The target was the fungal small ribosomal subunit protein uS19m.

Target sequence: MTRSVWKGPFFVNFPNLKQAIERGIPIKTKVRACTILPSHVGAKFLIHNGKNYLPLAVTAEMVGHKLGEFAPTRVRFSYRQTKNK

Starting antibody Fv: VH: EVQLVQSGAEVKKPGSSVKVSCKASGGSSSRYYISWVRQAPGQGLEWMGGIISVIDKANYAQKFQGRVTITADESTSTAYMELSSLRSEDTAVYYCARITLYTLILQDSWGQGTLVTVSS VL: NFMLTQPHSVSESPGKTVTISCTRSSGKIDRGFVYWYQQRPGSAPTTVIYRGDKLASGVPDRFSGSIDSSSNSASLTISGLKTEDEADYYCQSHDLDVKQRVFGGGTKLTVL

The predicted pose of the binder on its target:
């Protein structure tokens, strides 16, 4: 990391990102820790969750979140609901 | 194809609250973005806020900050919008619109609308 | 925040072509994706165009969207107009800095 503001978030340079967005070409990735930036809005991703690649169409509301947050495993839902009681 | 069904029309007094539901039917999805949009009589569309269901994170339009709460219940595939401190100018049709996060086509599905009337 | 300005109304004859404009007041139109919605009287809106120029599923290909960076605007074009195209049309875009959605004021299309 070259700046202190980036100590928490990670990002990845996706080659030809602008062209992929404009042409609707999905970006396949395993980099779940990548922080979603404004430049990613409108991108289509296929995000690995350990078994499969899950699709995501990035919207403005997702900026600041990590890609992996949108490609979870199914087991997490049941445990989380129980804990919130 | 996913269809969105909203709760029925409501008549409310000023100062009270209303909670509108939006249930997905006809499909299976636990990953969605729900946007809430209202339309006063004879007026245009106005964005109120939305929620990313998979991370349970809501964002609100500045105009409604502090008065609106948007939640989602993944077990019932239902989202909720609650508007408090109602005024007569809150009389509108309230729509939900859903974007399915697992598809590569970013395309909304709209609910049928819920009329909320605020009168004394 | 920015505004999206649309003409209040437009009209054209069946079989002709109409274009509805959507001009962004500040910031660049191509910094957010533009959606177009159709709303027939008494009905919920439906999506016609997403991401500026992509046709929504089930929408006839006589509908098209475009972005013009020089005028800082988006356009919805409907060729081969039919009476069933009479509706209100709204553009919508994003304010990416504050994560807000912004609707245009809407345009009433009349097919005479």
């Amino acid at each position: 990391m070259t700046r202190s503001v980036w100590k928490g978030p990670f990002f990845v340079n996706f080659p030809n990102l602008k062209q992929a967005i404009e042409r609707g070409i999905p970006i396949k990735t395993k980099v779940r820790a990548c922080t979603i930036l404004p430049s990613h809005v409108g991108a289509k991703f296929l995000i690995h969750n350990g078994k499969n690649y899950l699709p995501l169409a990035v919207t403005a509301e997702m900026v600041g979140h990590k890609l992996g947050e949108f490609a979870p495993t199914r087991v997490r839902f049941s445990y989380r609901q129980t804990k919130n009681k | 194809e996913v269809q969105l069904v909203q709760s029925g029309a409501e008549v409310k007094k000023p100062g009270s609250s209303v909670k509108v539901s939006c249930k997905a039917s006809g499909g299976s999805s636990s990953r969605y973005y729900i946007s809430w949009v209202r339309q006063a009589p004879g007026q245009g569309l106005e964005w109120m806020g939305g929620i990313i269901s998979v991370i349970d994170k809501a964002n609100y339009a500045q105009k409604f900050q502090g008065r609106v709460t948007i939640t989602a219940d993944e077990s019932t595939s239902t989202a909720y919008m609650e508007l408090s401190s109602l005024r007569s100018e809150d009389t509108a049709v309230y729509y939900c619109a859903r974007i399915t996060l697992y598809t590569l086509i970013l395309q909304d599905s709209w609910g049928q609308g819920t009329l909320v009337t605020v009168s004394s | 925040n920015f505004m999206l300005t649309q003409p209040h109304s437009v009209s054209e004859s069946p079989g002709k072509t109409v274009t509805i404009s959507c001009t962004r007041s500040s910031g660049k139109i191509d910094r957010g994706f533009v959606y177009w919605y159709q709303q027939r009287p008494g009905s919920a809106p439906t999506t016609v165009i997403y991401r500026g120029d992509k046709l929504a599923s089930g929408v006839p290909d006589r509908f098209s969207g475009s972005i013009d960076s020089s005028s800082n605007s988006a356009s919805l074009t409907i060729s081969g107009l039919k009476t069933e195209d009479e509706a209100d049309y709204y553009c919508q875009s994003h304010d990416l800095d504050v994560k807000q959605r912004v609707f245009g004021g809407g345009t009433k299309l009349t097919v005479l």

All structures and binding effects here are computed estimates that experiments would have to confirm.

## Design 1: heavy R31->N

Heavy R31->N in CDR-H1 (each chain numbered sequentially) was evaluated for its effect on binding, and the prediction was neutral. Arginine had rested against target L54 and hydrogen-bonded to the backbone of target P55 and F70. The shorter asparagine only grazed F70, and heavy L104 lost contact with target P26. Those interactions apparently contributed little overall. The starting Fv remained the baseline.

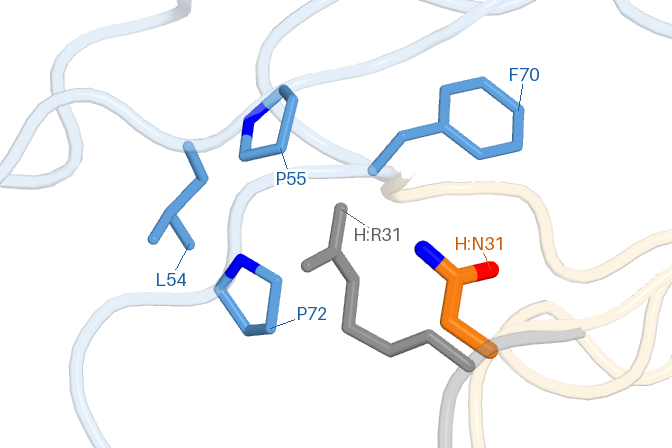
Heavy R31->N, with the old side chain in gray, the new one in orange, and target L54, P55, F70 and P72 in blue. Dashes in these pictures mark polar contacts in a single prediction; only those that persist from model to model count as bonds in the text.

## Design 2: heavy R31->Y

With heavy R31->Y, predicted binding held steady. Tyrosine gave up the arginine's contacts and leaned on target P72. The antibody shifted, with light F33 reaching target A60 and heavy L104 leaving target P26. Three quite different side chains had now ranked alike, suggesting a permissive position, and the baseline kept arginine.

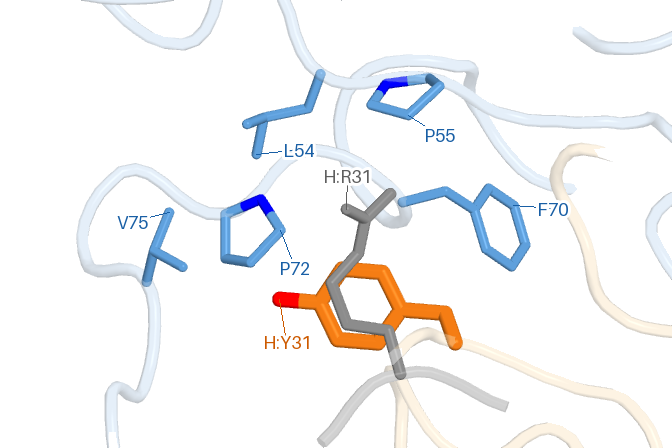
Heavy R31->Y with target L54, P55, F70, P72 and V75.

## Design 3: heavy I52->F

Introducing heavy I52->F in CDR-H2 gave an improvement in predicted binding. Phenylalanine sat against the same helical target residues as isoleucine: E61, M62 and F70. Its broader ring probably covered the nonpolar methionine and phenylalanine more fully, enough to outweigh the loss of a hydrogen bond between heavy Y33 and target E61. This design became the baseline.

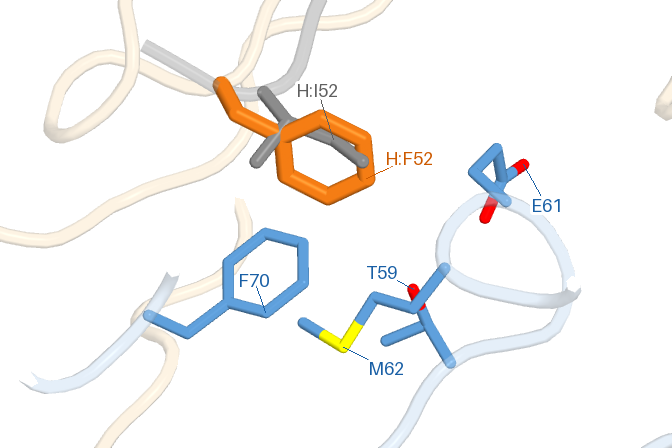
Heavy I52->F with target T59, E61, M62 and F70.

## Design 4: heavy F52->D

Binding with heavy F52->D was predicted to worsen sharply. The complex could not be modelled reliably, so the aspartate's contacts were unknown. A small acid would be expected to forfeit the ring's packing against target M62 and F70 while putting negative charge beside target E61. Phenylalanine was kept.

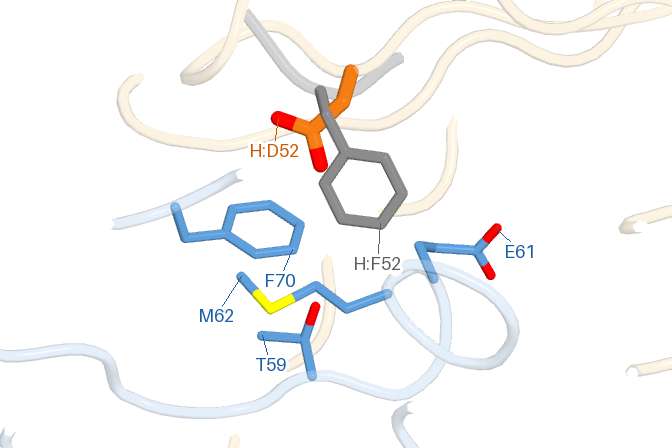
Heavy F52->D with target T59, E61, M62 and F70.

## Design 5: heavy F52->Y

As for heavy F52->Y, predicted binding suffered, though less than with aspartate. Again there was no dependable placement of the antibody from which to read contacts. Tyrosine adds only a hydroxyl, so the site formed by target E61, M62 and F70 may have lacked the room or a suitable partner for a polar group. The baseline was unchanged.

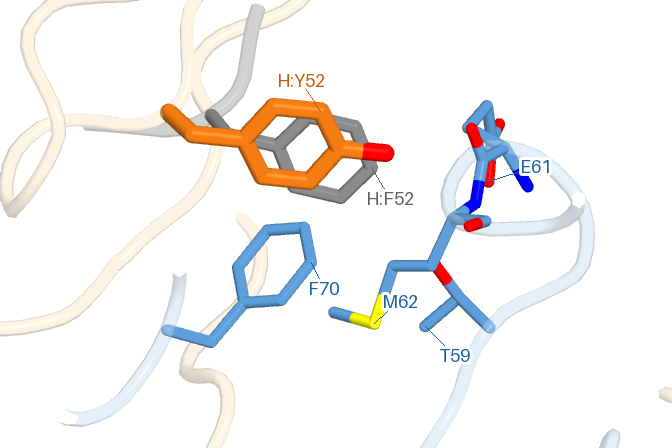
Heavy F52->Y with target T59, E61, M62 and F70.

## Design 6: light F33->I

For light F33->I in CDR-L1, no effect on affinity was expected. In the baseline, phenylalanine lay against V41 in a target loop. Isoleucine kept that contact and also reached target A60. A branched aliphatic group seemed to serve this nonpolar patch about as well as a ring, and the substitution was not carried forward.

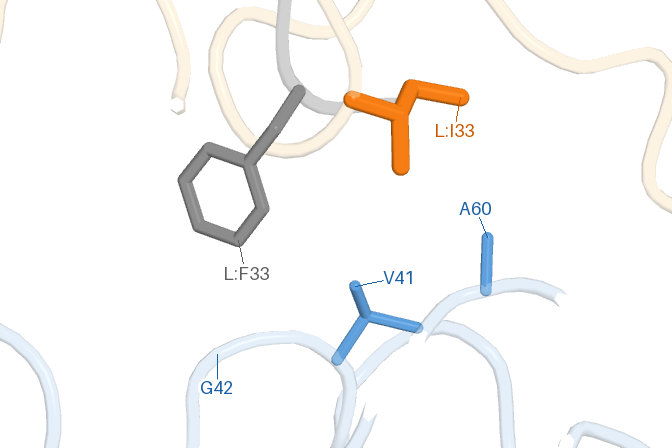
Light F33->I with target V41, G42 and A60.

## Design 7: heavy L104->D

Heavy L104->D in CDR-H3 was evaluated, and its computed effect on binding was neutral. Leucine had touched K44 on a target strand and hydrogen-bonded to it through its own backbone. Aspartate stayed against K44 and replaced that bond with a salt bridge. The cost of stripping water from the two charges may have cancelled their attraction. Leucine stayed in the baseline.

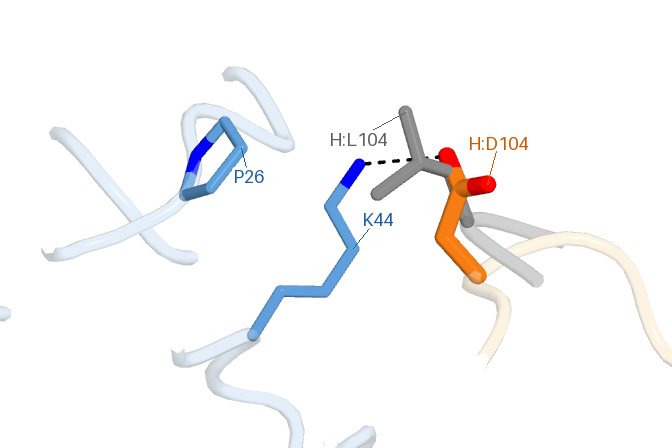
Heavy L104->D with target P26 and K44.

## Design 8: heavy Y102->T

With heavy Y102->T in CDR-H3, predicted binding improved. Both side chains rested on P55 in a target strand. Elsewhere, heavy R31 picked up contact with target L54 and heavy L104 with target G24, while heavy V54 left target P72. The compact threonine may have let the loops settle more closely, although its own contact did not explain the gain. This design became the baseline.

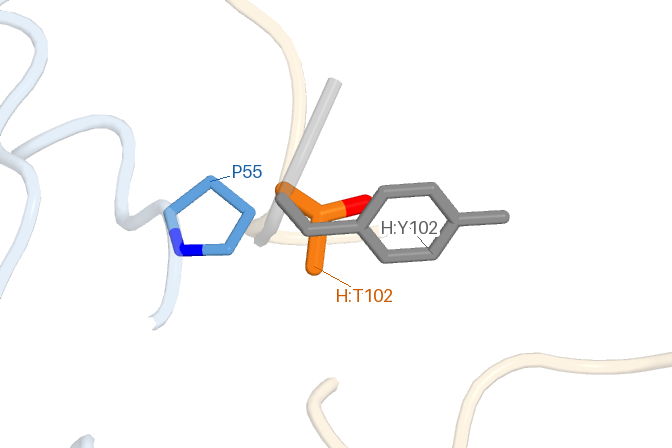
Heavy Y102->T with target P55.

## Design 9: light H94->R

Introducing light H94->R in CDR-L3 brought a steep decline in predicted binding. Histidine had lain against target A60 and hydrogen-bonded to target E61. Arginine touched both and bonded to the A60 backbone, but formed no salt bridge with E61. Heavy L106 also came away from target A57 and T59, and light R51 lost its hydrogen bond to the target G42 backbone. The long cation apparently fitted only at its neighbours' expense, and it was not kept.

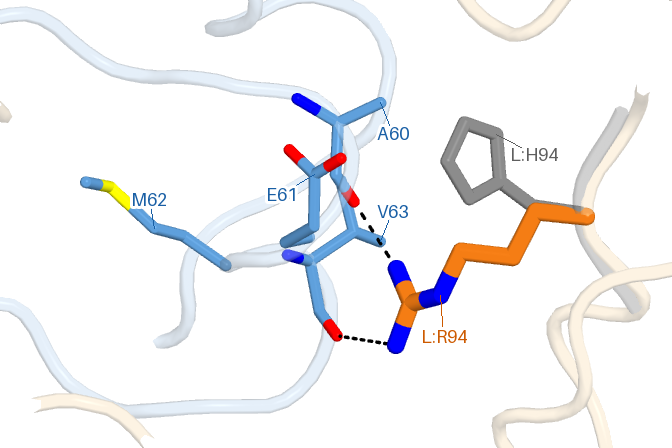
Light H94->R, with the old antibody overlaid on the new pose, beside target A60, E61, M62 and V63.

## Design 10: heavy L104->P

Binding with heavy L104->P was predicted to hold. Leucine in this baseline spanned target G24, K44 and A57, whereas proline met only K44. The hydrogen bond from light R51 to the target G42 backbone also disappeared. Together with the aspartate result, this suggested that leucine's wider reach was dispensable. The baseline stayed as it was.

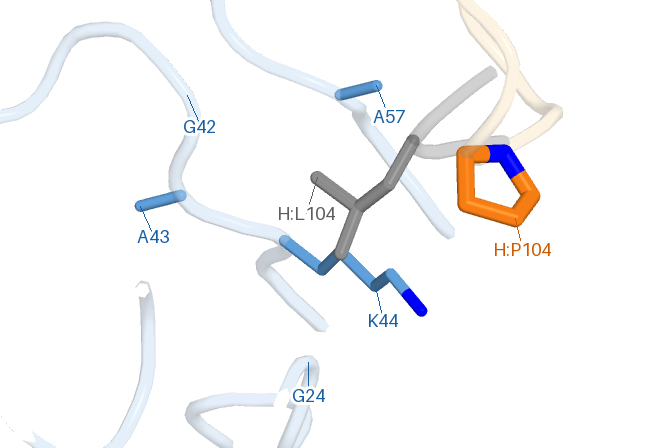
Heavy L104->P with target G24, G42, A43, K44 and A57.

## Design 11: light H94->Y

In the case of light H94->Y, predicted binding improved. Tyrosine gave up histidine's hydrogen bond to target E61 and packed against both A60 and E61 on the target helix, while light L96 lost contact with A60. A larger, neutral ring lying along this helix was plausibly worth more than the hydrogen bond. The substitution joined heavy F52 and T102 in the baseline.

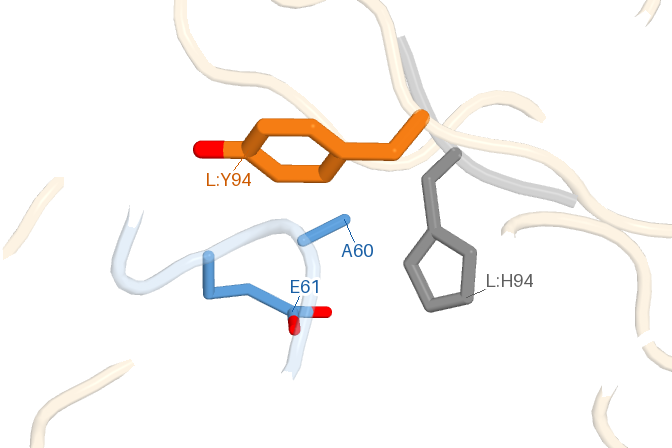
Light H94->Y with target A60 and E61.

## Design 12: light R51->A

The expected effect of light R51->A on affinity was detrimental. This CDR-L2 arginine had rested on G42 in a target strand, and alanine made no lasting contact. The antibody shifted, with heavy L104 leaving target G24 and forming a hydrogen bond from its backbone to target K44. Glycine leaves the main chain accessible, and a long side chain lying across it may have steadied the complex. Arginine was retained.

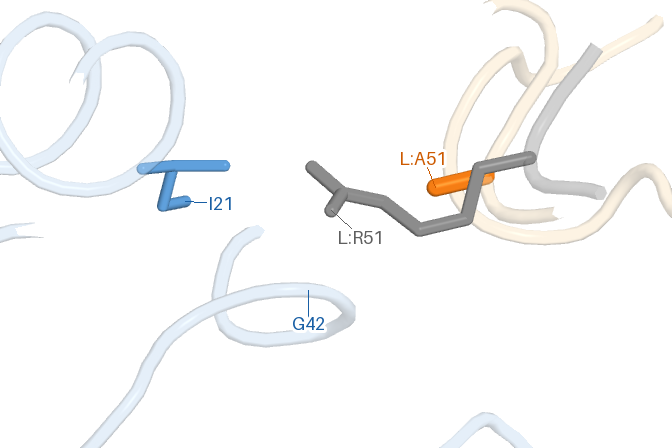
Light R51->A with target I21 and G42.

## Design 13: light L96->Y

Light L96->Y in CDR-L3 was assessed for its effect on binding, and the prediction was neutral. Leucine had touched target P38 and V63. Tyrosine kept V63 and exchanged P38 for target A60, which looked like an even trade between small nonpolar surfaces. The baseline kept leucine.

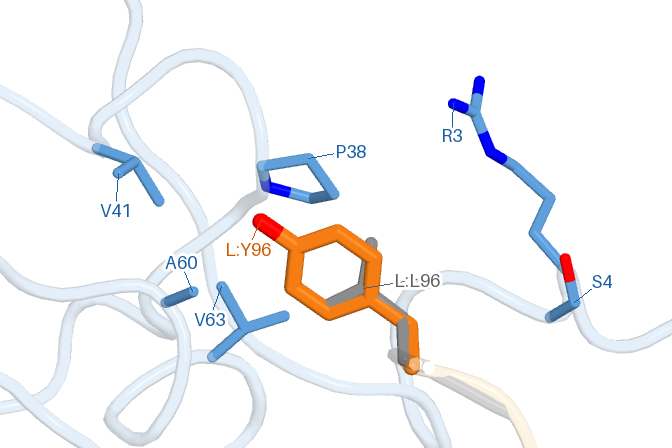
Light L96->Y with target R3, S4, P38, V41, A60 and V63.

## Design 14: light D97->T

With light D97->T, modelled binding held steady. Although the position lay in CDR-L3, neither side chain engaged the target consistently, which probably explained why removing the negative charge mattered so little. The substitution was not adopted.

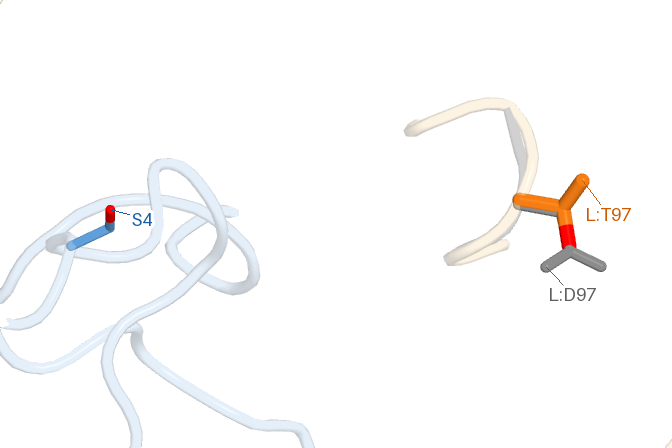
Light D97->T with target S4.

## Design 15: light S26->A

Introducing light S26->A in CDR-L1 produced no real shift in predicted binding. Neither serine nor alanine made a persistent contact with the target, so the hydroxyl appeared to play no part in the interface. Serine stayed in the baseline.

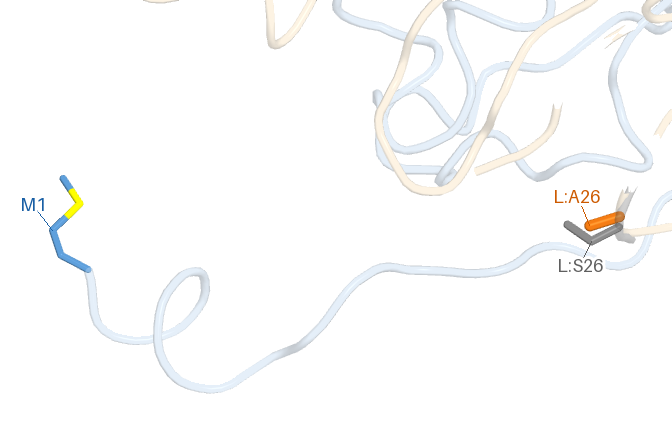
Light S26->A with target M1.

## Design 16: light Y94->K

Binding with light Y94->K was predicted to worsen greatly. Lysine replaced the ring's packing against target A60 and E61 with hydrogen bonds to the backbone of target E61 and V63. The antibody moved, separating heavy R31, L104 and L106 from target L54, G24 and A57, respectively. As with arginine, a flexible cation here seemed to favor backbone partners and disturb the heavy chain's fit. Tyrosine was retained.

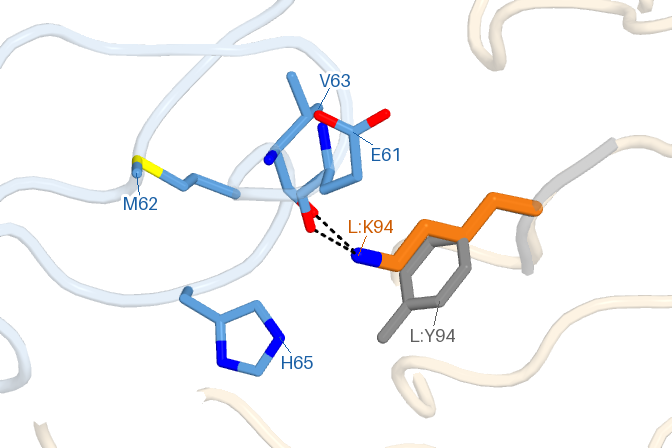
Light Y94->K, with the old antibody overlaid on the new pose, beside target E61, M62, V63 and H65.

## Final design and target preferences

Design 11 ranked highest in the series. It combined heavy I52->F, heavy Y102->T and light H94->Y, and was predicted to bind far better than the starting Fv, with a confidently modelled interface.

Final antibody Fv: VH: EVQLVQSGAEVKKPGSSVKVSCKASGGSSSRYYISWVRQAPGQGLEWMGGIFSVIDKANYAQKFQGRVTITADESTSTAYMELSSLRSEDTAVYYCARITLTTLILQDSWGQGTLVTVSS VL: NFMLTQPHSVSESPGKTVTISCTRSSGKIDRGFVYWYQQRPGSAPTTVIYRGDKLASGVPDRFSGSIDSSSNSASLTISGLKTEDEADYYCQSYDLDVKQRVFGGGTKLTVL

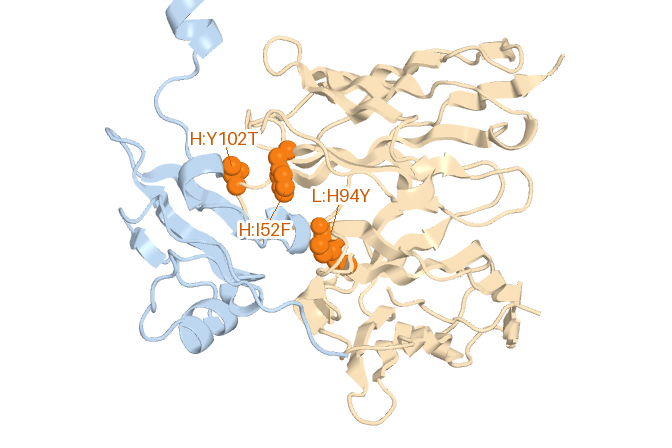
The final complex, with the target in pale blue, the antibody in pale orange, and side chains that differ from the start as orange spheres.

The predictions favored aromatic rings around the target's A60 to M62 helix: phenylalanine at heavy 52 against target E61, M62 and F70, and tyrosine at light 94 against target A60 and E61. They also preferred compact threonine to tyrosine at heavy 102, beside target P55, and arginine to alanine at light 51, over target G42. Light R101 formed a salt bridge with target E61, while heavy Y33, V54, I55, L101 and L106 supplied further packing, though none of these was varied.

Heavy 31 and 104 and light 33 and 96 contacted the target but accepted the alternatives tried, as did light 26 and 97 outside the contact surface. The predictions argued against an acid or a ring hydroxyl at heavy 52, against truncating light R51, and strongly against a long cation at light 94, despite the nearby negative charge of target E61.